Designing a nanobody against EngB

The target is the probable GTP-binding protein EngB from Entomospira. Its binding site is mostly helical and mixes hydrophobic side chains with polar and charged ones.

Target sequence: MEVPFRILFNKTLFAQGAPLYEQLPEDDLIELAIAGRSNAGKSTLINNLTQQNKLARVSQTPGKTREINLFHLFSNQHTAPIARLVDLPGYGYAKVGKALKISWQHELTTYLTQRQQLKLLLIILDSRMPPTDLDLQLIQMSAIRGLQQIFIFNKVDKLNQSGKAKLKTIAEKMSYDTPNTSFIFYSSPKNIGKEILTKQLSEITAQYLIHKEETDLP

Starting nanobody: QVQLVESGGGLVQPGGSLRLSCAASGSNFKFAKNGWYRQAPGKQRELVAHINPYGIEKYADSVKGRFTISRDNAKNTVYLQMNSLKPEDTAVYYCNEKNLLLLLDPDIDEDDIDSWGQGTQVTVSS

The two are predicted to dock like this:
Amino acid sequence: MEVPFRILFNKTLFAQGAPLYEQLPEDDLIELAIAGRSNAGKSTLINNLTQQNKLARVSQTPGKTREINLFHLFSNQHTAPIARLVDLPGYGYAKVGKALKISWQHELTTYLTQRQQLKLLLIILDSRMPPTDLDLQLIQMSAIRGLQQIFIFNKVDKLNQSGKAKLKTIAEKMSYDTPNTSFIFYSSPKNIGKEILTKQLSEITAQYLIHKEETDLP
Amino acid sequence: QVQLVESGGGLVQPGGSLRLSCAASGSNFKFAKNGWYRQAPGKQRELVAHINPYGIEKYADSVKGRFTISRDNAKNTVYLQMNSLKPEDTAVYYCNEKNLLLLLDPDIDEDDIDSWGQGTQVTVSS
Repeated sequence: MEVPFRILFNKTLFAQGAPLYEQLPEDDLIELAIAGRSNAGKSTLINNLTQQNKLARVSQTPGKTREINLFHLFSNQHTAPIARLVDLPGYGYAKVGKALKISWQHELTTYLTQRQQLKLLLIILDSRMPPTDLDLQLIQMSAIRGLQQIFIFNKVDKLNQSGKAKLKTIAEKMSYDTPNTSFIFYSSPKNIGKEILTKQLSEITAQYLIHKEETDLP
Repeated sequence: QVQLVESGGGLVQPGGSLRLSCAASGSNFKFAKNGWYRQAPGKQRELVAHINPYGIEKYADSVKGRFTISRDNAKNTVYLQMNSLKPEDTAVYYCNEKNLLLLLDPDIDEDDIDSWGQGTQVTVSS
């Protein structure tokens, strides 16, 4: 009996941090990136997904420099890394100066528009708030590029029944209007959405690995 | 160039209704956040409502429950349905469009991100 391809998220390893786009690896390993506002719960989601309490904390350097953090993903069928999970710097910091805000947002938009290894964007949205203008900019830039996206509506355990109904309407509108996009409702404390997310990430990654092997054939 | 043309203003009695329209041309309407602002005599322009490209709405507290913003992507038009009008709603109402793709472009002047209509007068008087 053949076991289906699966990413073993609990075996995820930190690979490197990169303060600038030009310091990213120039190999052909595919990348799955995670973006979101600094307080949308991205680090908690990464640690919940990988079942590693401090993985994202290692990716965050205290102080002034914000980095793109790369993690190696491993499968049940391969001994070498099969993809990178890319933890992009959070955006929308209210207490930073305009120049610093513009500088790192330039690095983020450069990654999203130019990185050929990038195959999938996960955008973390706080379900208690409407998407910000910055969220929408990144979604729209990625959609213009034709990039596959998953909208992760995080912190859904914080919503009452009325809030969940409104969220579903918003999620369906955004996903319908954005090509190559799906959405997942997520909560790290209640373990909501993790199984769906891990399954979708494994399926999407498998399809890109199969496609890559086909283009390598004579 | 983006051009925004408002219509639907006028004189109405308290408790009445009006529907404002804003037709956009020359714009990236699909990628825009559109809104209505108003300016009463001697006051600063204030937000009334806005709606993003996905139809998500936001309202000033003073108009919640009475005003409804909507957009029609096929007609590149934004609407403001104003119900239960009060004398304090009297103002010139301006249509606004913000191009979200330009929001963080360092080469674009912040004043060039927003486009404005000429305004339409709404007067609520008995």

All structures and binding effects here are computed, and only experiments could confirm them. Each trial mutates the template, meaning the best design so far. Mutations are always in the binder, and numbering runs sequentially along each chain rather than following an antibody scheme.

1. Is predicted binding worse or better with G55L/L103F? Far worse. In the template, G55 in CDR2 grazes target K173, and L103 in CDR3 rests against target D133. With both enlarged, the binder has no reliable modelled position. Crowding is plausible, but neither mutation can be singled out.

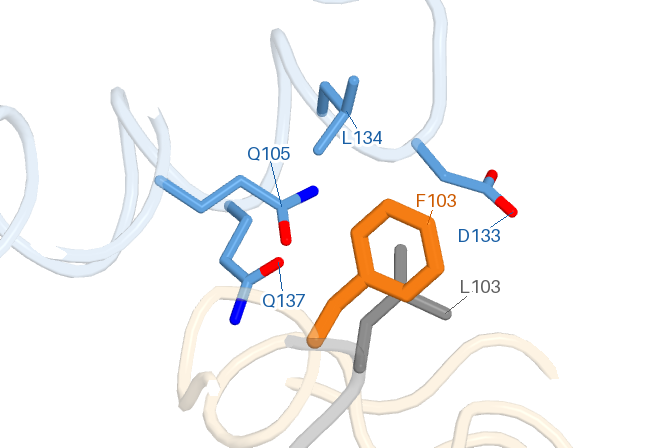
L103F near target Q105, D133, L134 and Q137, with the old side chain gray, the new one orange and target residues blue. Only one of the repeated predictions is pictured each time, with dashes for its possible hydrogen bonds; some don't hold up in repeat predictions, and the text doesn't count them.

2. Would one expect L100I to bind less well than the template? Yes, weaker binding is expected. This CDR3 leucine touches target D133 and L136, whereas isoleucine keeps L136 and trades D133 for Q137. Branching closer to the backbone may fit this spot less well.

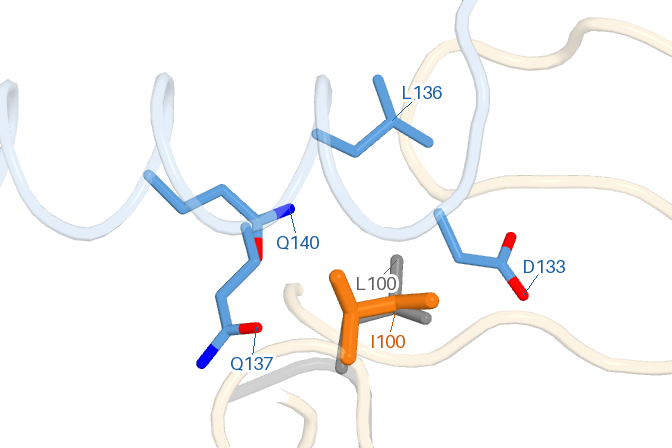
L100I with target D133, L136, Q137 and Q140.

3. After K33P/L103I, does the nanobody bind more or less avidly? Much less avidly, the prediction suggests. K33 in CDR1 forms a salt bridge with target D133, which binder L103 also touches, and the variant finds no convincing placement. Proline removes the charge and constrains the backbone, although the isoleucine may share the blame.

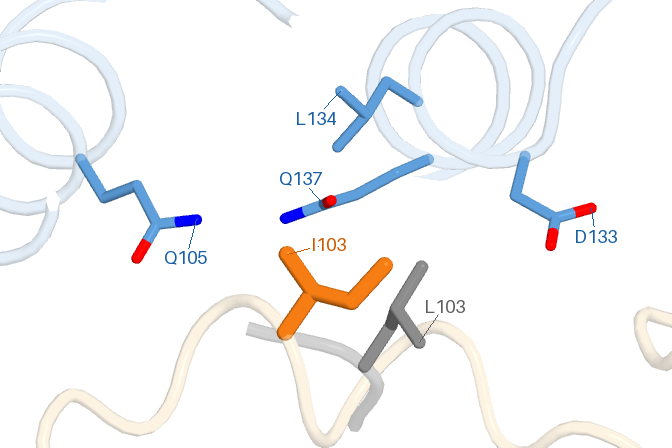
L103I with target Q105, D133, L134 and Q137.

4. Does F31H improve, impair or maintain predicted binding? It likely maintains it, and the template stays. F31 in CDR1 lies against target Q140 and I144, while the smaller, more polar histidine keeps only Q140. Its contact with I144 thus seems dispensable.

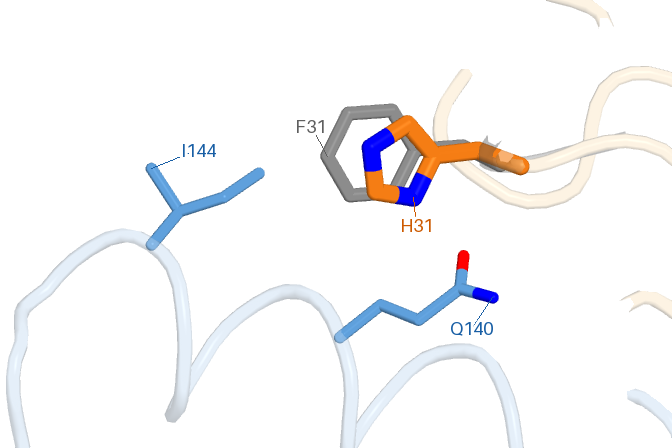
F31H with target Q140 and I144.

5. Is modelled binding worse or better with N52F? Far worse. N52 in CDR2 sits against target L136. Phenylalanine might seem a natural partner for leucine, yet no dependable complex emerges. Perhaps a rigid, nonpolar ring fits poorly so near the charged target D133.

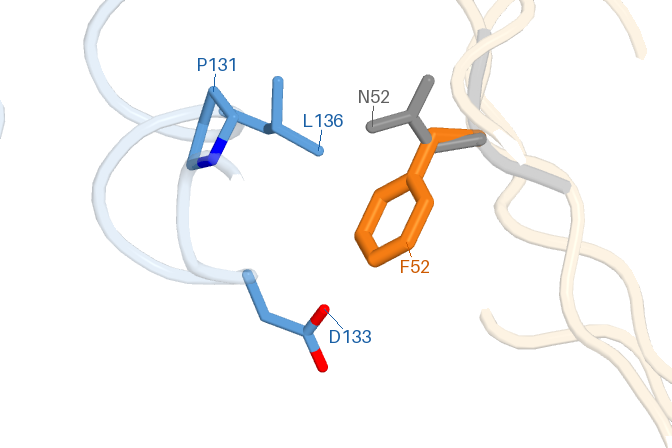
N52F with target P131, D133 and L136.

6. Should one expect L101K to bind less well than the template? Yes, much weaker binding is expected. L101 in CDR3 covers target Q140 and I144, and with lysine the binder's placement becomes uncertain. Putting a charge against the hydrophobic I144 is probably costly.

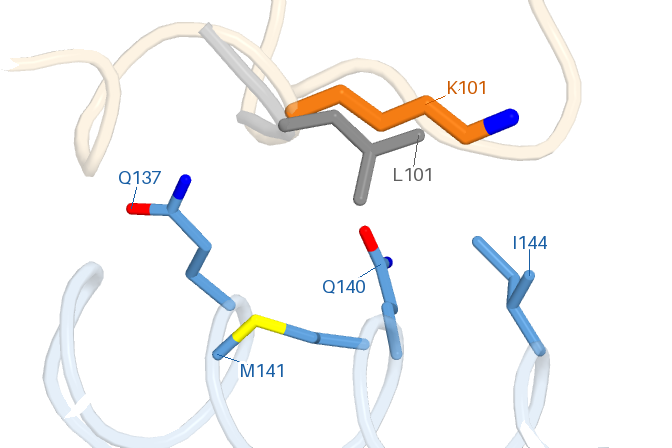
L101K with target Q137, Q140, M141 and I144.

7. After Y54T/L104N, is binding more or less avid? Far less avid, by prediction. Y54 in CDR2 lies against target L136, M174 and D177 and hydrogen-bonds to T178, while L104 in CDR3 meets target Q105, L134 and Q137. The variant cannot be placed with confidence. Both mutations remove hydrophobic surface, a likely cause, but their shares are unknown.

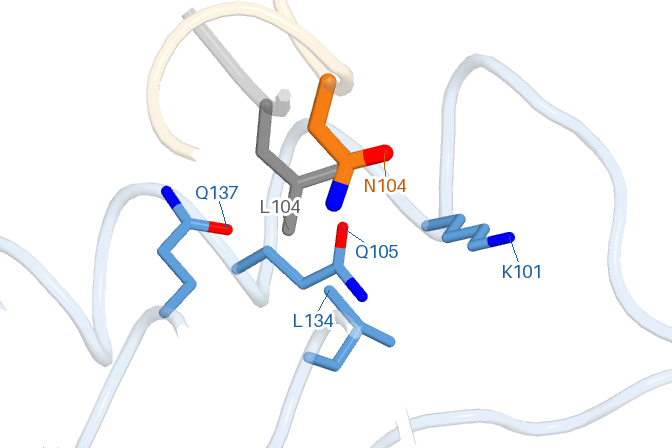
L104N, with the variant laid onto the earlier design's pose, beside target K101, Q105, L134 and Q137.

8. Does F31Y/G55D improve, impair or maintain computed binding? It likely improves it, and both mutations enter the template. Y31 keeps phenylalanine's contacts with target Q140 and I144. Where glycine only brushes target K173, D55 rests against it and forms a salt bridge, though binder I56 loses contact with target I170. The charge pair is an appealing explanation, but neither mutation is tested alone.

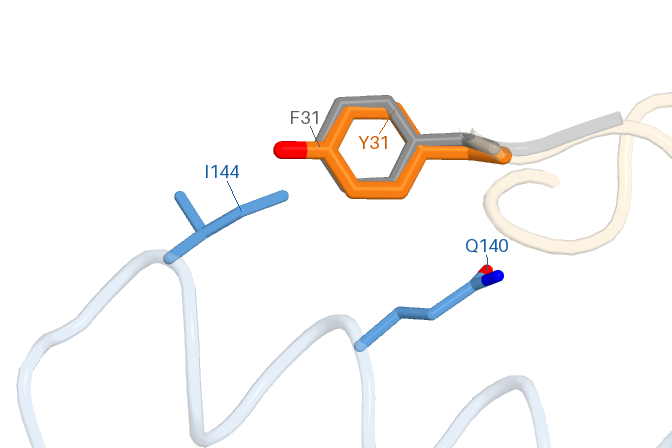
F31Y with target Q140 and I144.

9. Is predicted binding worse or better with L100Y? Far worse. Leucine fits against target D133 and L136, whereas tyrosine leaves the binder without a trustworthy pose. The space may be too tight or the wrong shape for a ring.

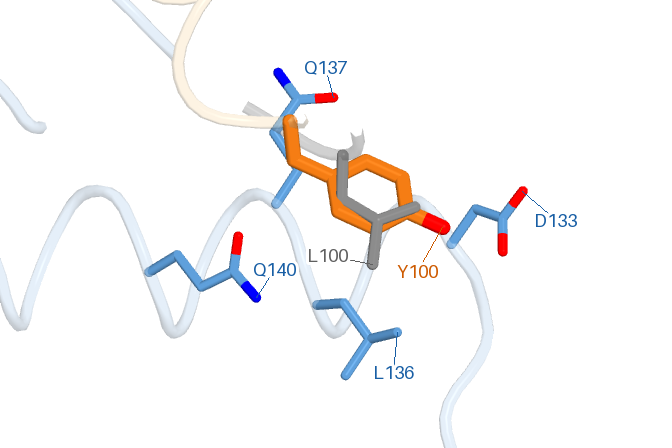
L100Y with target D133, L136, Q137 and Q140.

10. Would one anticipate weaker binding from N52R? No, far better binding is predicted, and R52 joins the template. Arginine retains asparagine's contact with target L136, adding a salt bridge to D133 and a hydrogen bond to the P131 backbone. Binder K98 gives up its own bridge to D133. Unlike phenylalanine, a flexible chain with a positive tip can apparently satisfy both the nonpolar and the polar neighbors.

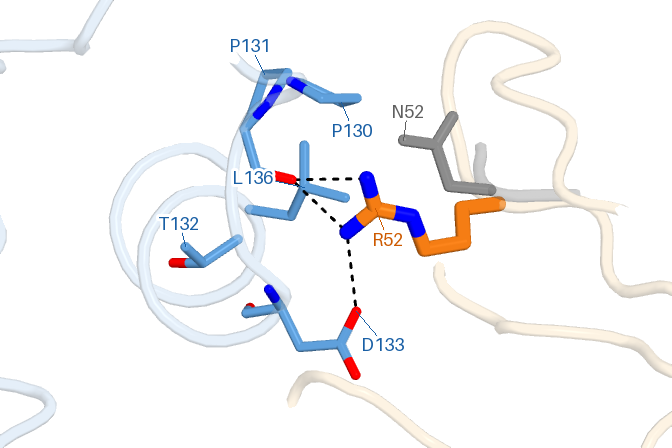
N52R with target P130, P131, T132, D133 and L136.

11. After Y31R/Y54F, does the nanobody bind more or less avidly? Apparently neither; predicted binding is about the same, so neither mutation is kept. R31 preserves the contacts with target Q140 and I144 and adds a backbone hydrogen bond to Q140. F54 loses the hydrogen bond to target T178 but keeps L136, M174 and D177 and gains I139. The changes could be individually neutral or could cancel.

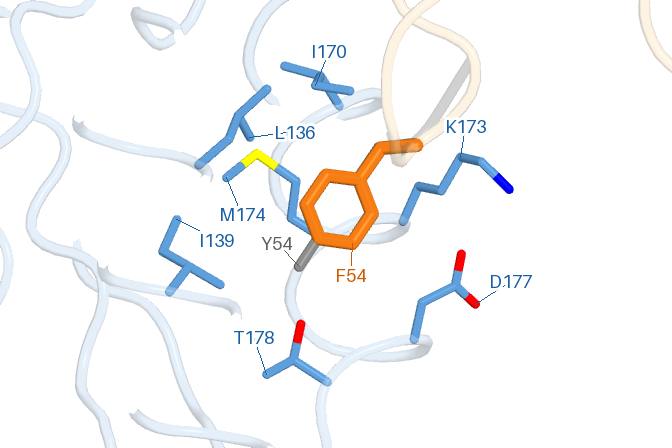
Y54F with target L136, I139, M174, D177 and T178.

12. Does L100S improve, impair or maintain modelled binding? It likely impairs it severely. Serine touches target Q137 in place of D133 and L136. Its CDR3 neighbors shift too: L101 loses a backbone hydrogen bond to target Q137, L103 trades target D133 for Q137, and L104 trades target L134 for M141. This suggests that L100 helps seat the whole loop.

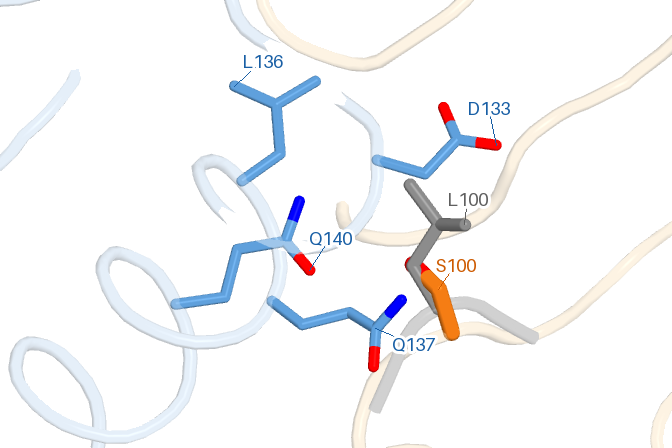
L100S with target D133, L136, Q137 and Q140.

13. Is computed binding worse or better with R52N/L104F? Far worse. N52 still touches target L136 but lacks arginine's bonds to P131 and D133, and binder K98 resumes its bridge to D133. F104 keeps leucine's contacts and adds target L108. Given trial 10, losing arginine could well explain the decline, leaving phenylalanine's own effect unresolved.

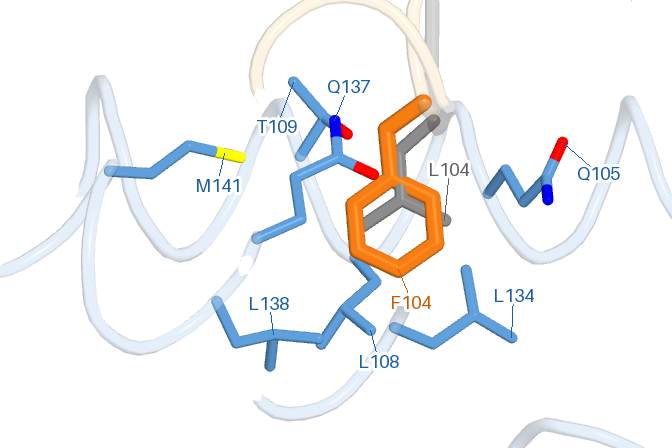
L104F with target Q105, L108, L134, Q137 and L138.

14. Would one expect I56T to bind less well than the template? Yes, much weaker binding is expected. In the current template, I56 in CDR2 touches both P131 and I170 of the target, while threonine makes no lasting contact. Binder Y31 also loses target I144, D55 its packing against target K173, and L101 its backbone bond to target Q137. Isoleucine may be a hydrophobic anchor that steadies the wider interface.

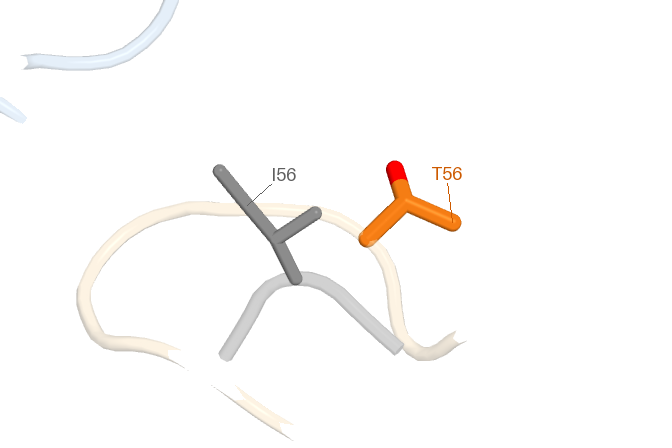
I56T, with the old binder laid onto the new pose and no target residue close enough to draw.

15. After L100R, is binding more or less avid? Far less avid, the prediction indicates. Like serine, arginine meets target Q137 instead of D133 and L136, forming no salt bridge with the nearby acid. Despite some new contacts elsewhere, binder L101 loses its backbone bond to target Q137, L103 loses target D133, and L104 loses target Q105. Leucine's shape seems to matter more here than complementary charge.

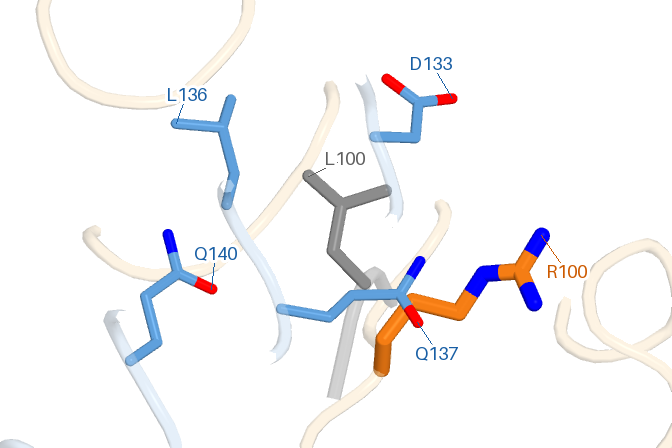
L100R with target D133, L136, Q137 and Q140.

16. Does E110N improve, impair or maintain predicted binding? It likely maintains it, and the template keeps E110. Neither side chain at this CDR3 position touches the target consistently, which probably explains why removing the charge matters little.

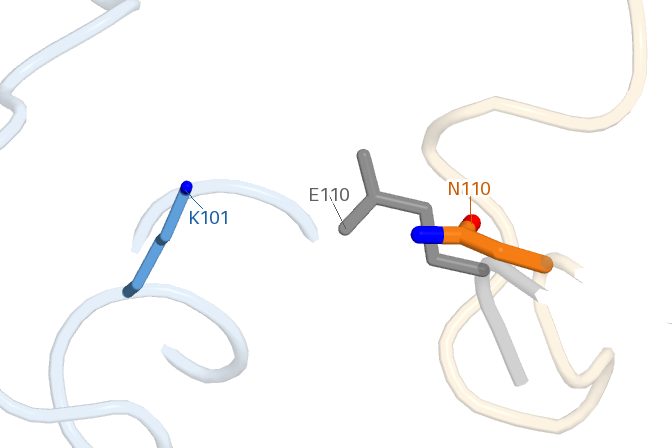
E110N with target K101.

17. Is modelled binding worse or better with Y54F alone? Neither; it is about unchanged, and Y54 stays. The ring again holds target L136, M174 and D177, exchanging the T178 hydrogen bond for contact with I139. The hydroxyl appears optional, which implies that Y31R is also roughly neutral in trial 11.

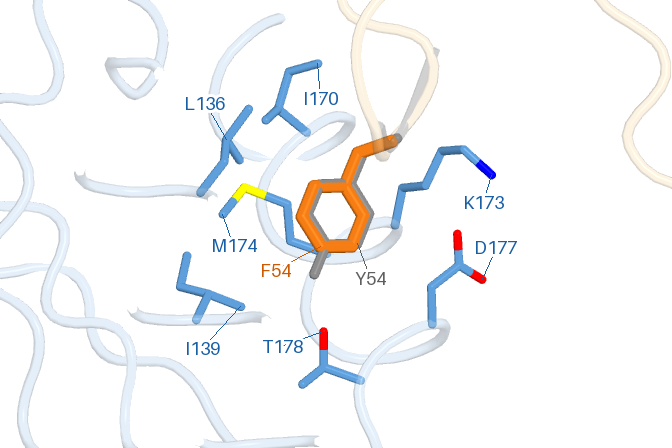
Y54F with target L136, I139, M174, D177 and T178.

The best design is the template from trial 10, carrying F31Y/N52R/G55D. Its interface is modelled with confidence, and it is predicted to bind far better than the starting nanobody.

Final sequence: QVQLVESGGGLVQPGGSLRLSCAASGSNFKYAKNGWYRQAPGKQRELVAHIRPYDIEKYADSVKGRFTISRDNAKNTVYLQMNSLKPEDTAVYYCNEKNLLLLLDPDIDEDDIDSWGQGTQVTVSS

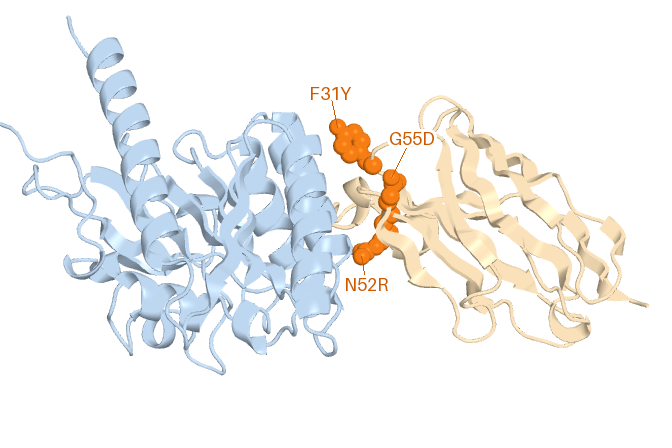
The whole final complex, with the target pale blue, the binder pale orange and the side chains changed by F31Y/N52R/G55D as orange spheres.

The predictions favor a binder that combines well-placed charges with closely fitting hydrophobic side chains. The clearest gain comes from arginine at binder position 52, reaching target D133 and the P131 backbone while binder K33 also pairs with D133. Aspartate at 55 complements target K173, although its benefit is seen only together with F31Y.

For packing, they favor leucine at binder position 100 against target D133 and L136, leucine at 101 against target Q140 and I144, and isoleucine at 56 against target P131 and I170. Binder position 54 accepts tyrosine or phenylalanine, and 31 and 110 tolerate the changes tried. Keeping binder K33, L103 and L104 is prudent, though they are changed only in paired mutations. The predictions argue against phenylalanine at 52, lysine at 101, a small polar residue at 56, and every replacement tried at 100, even leucine's isomer isoleucine.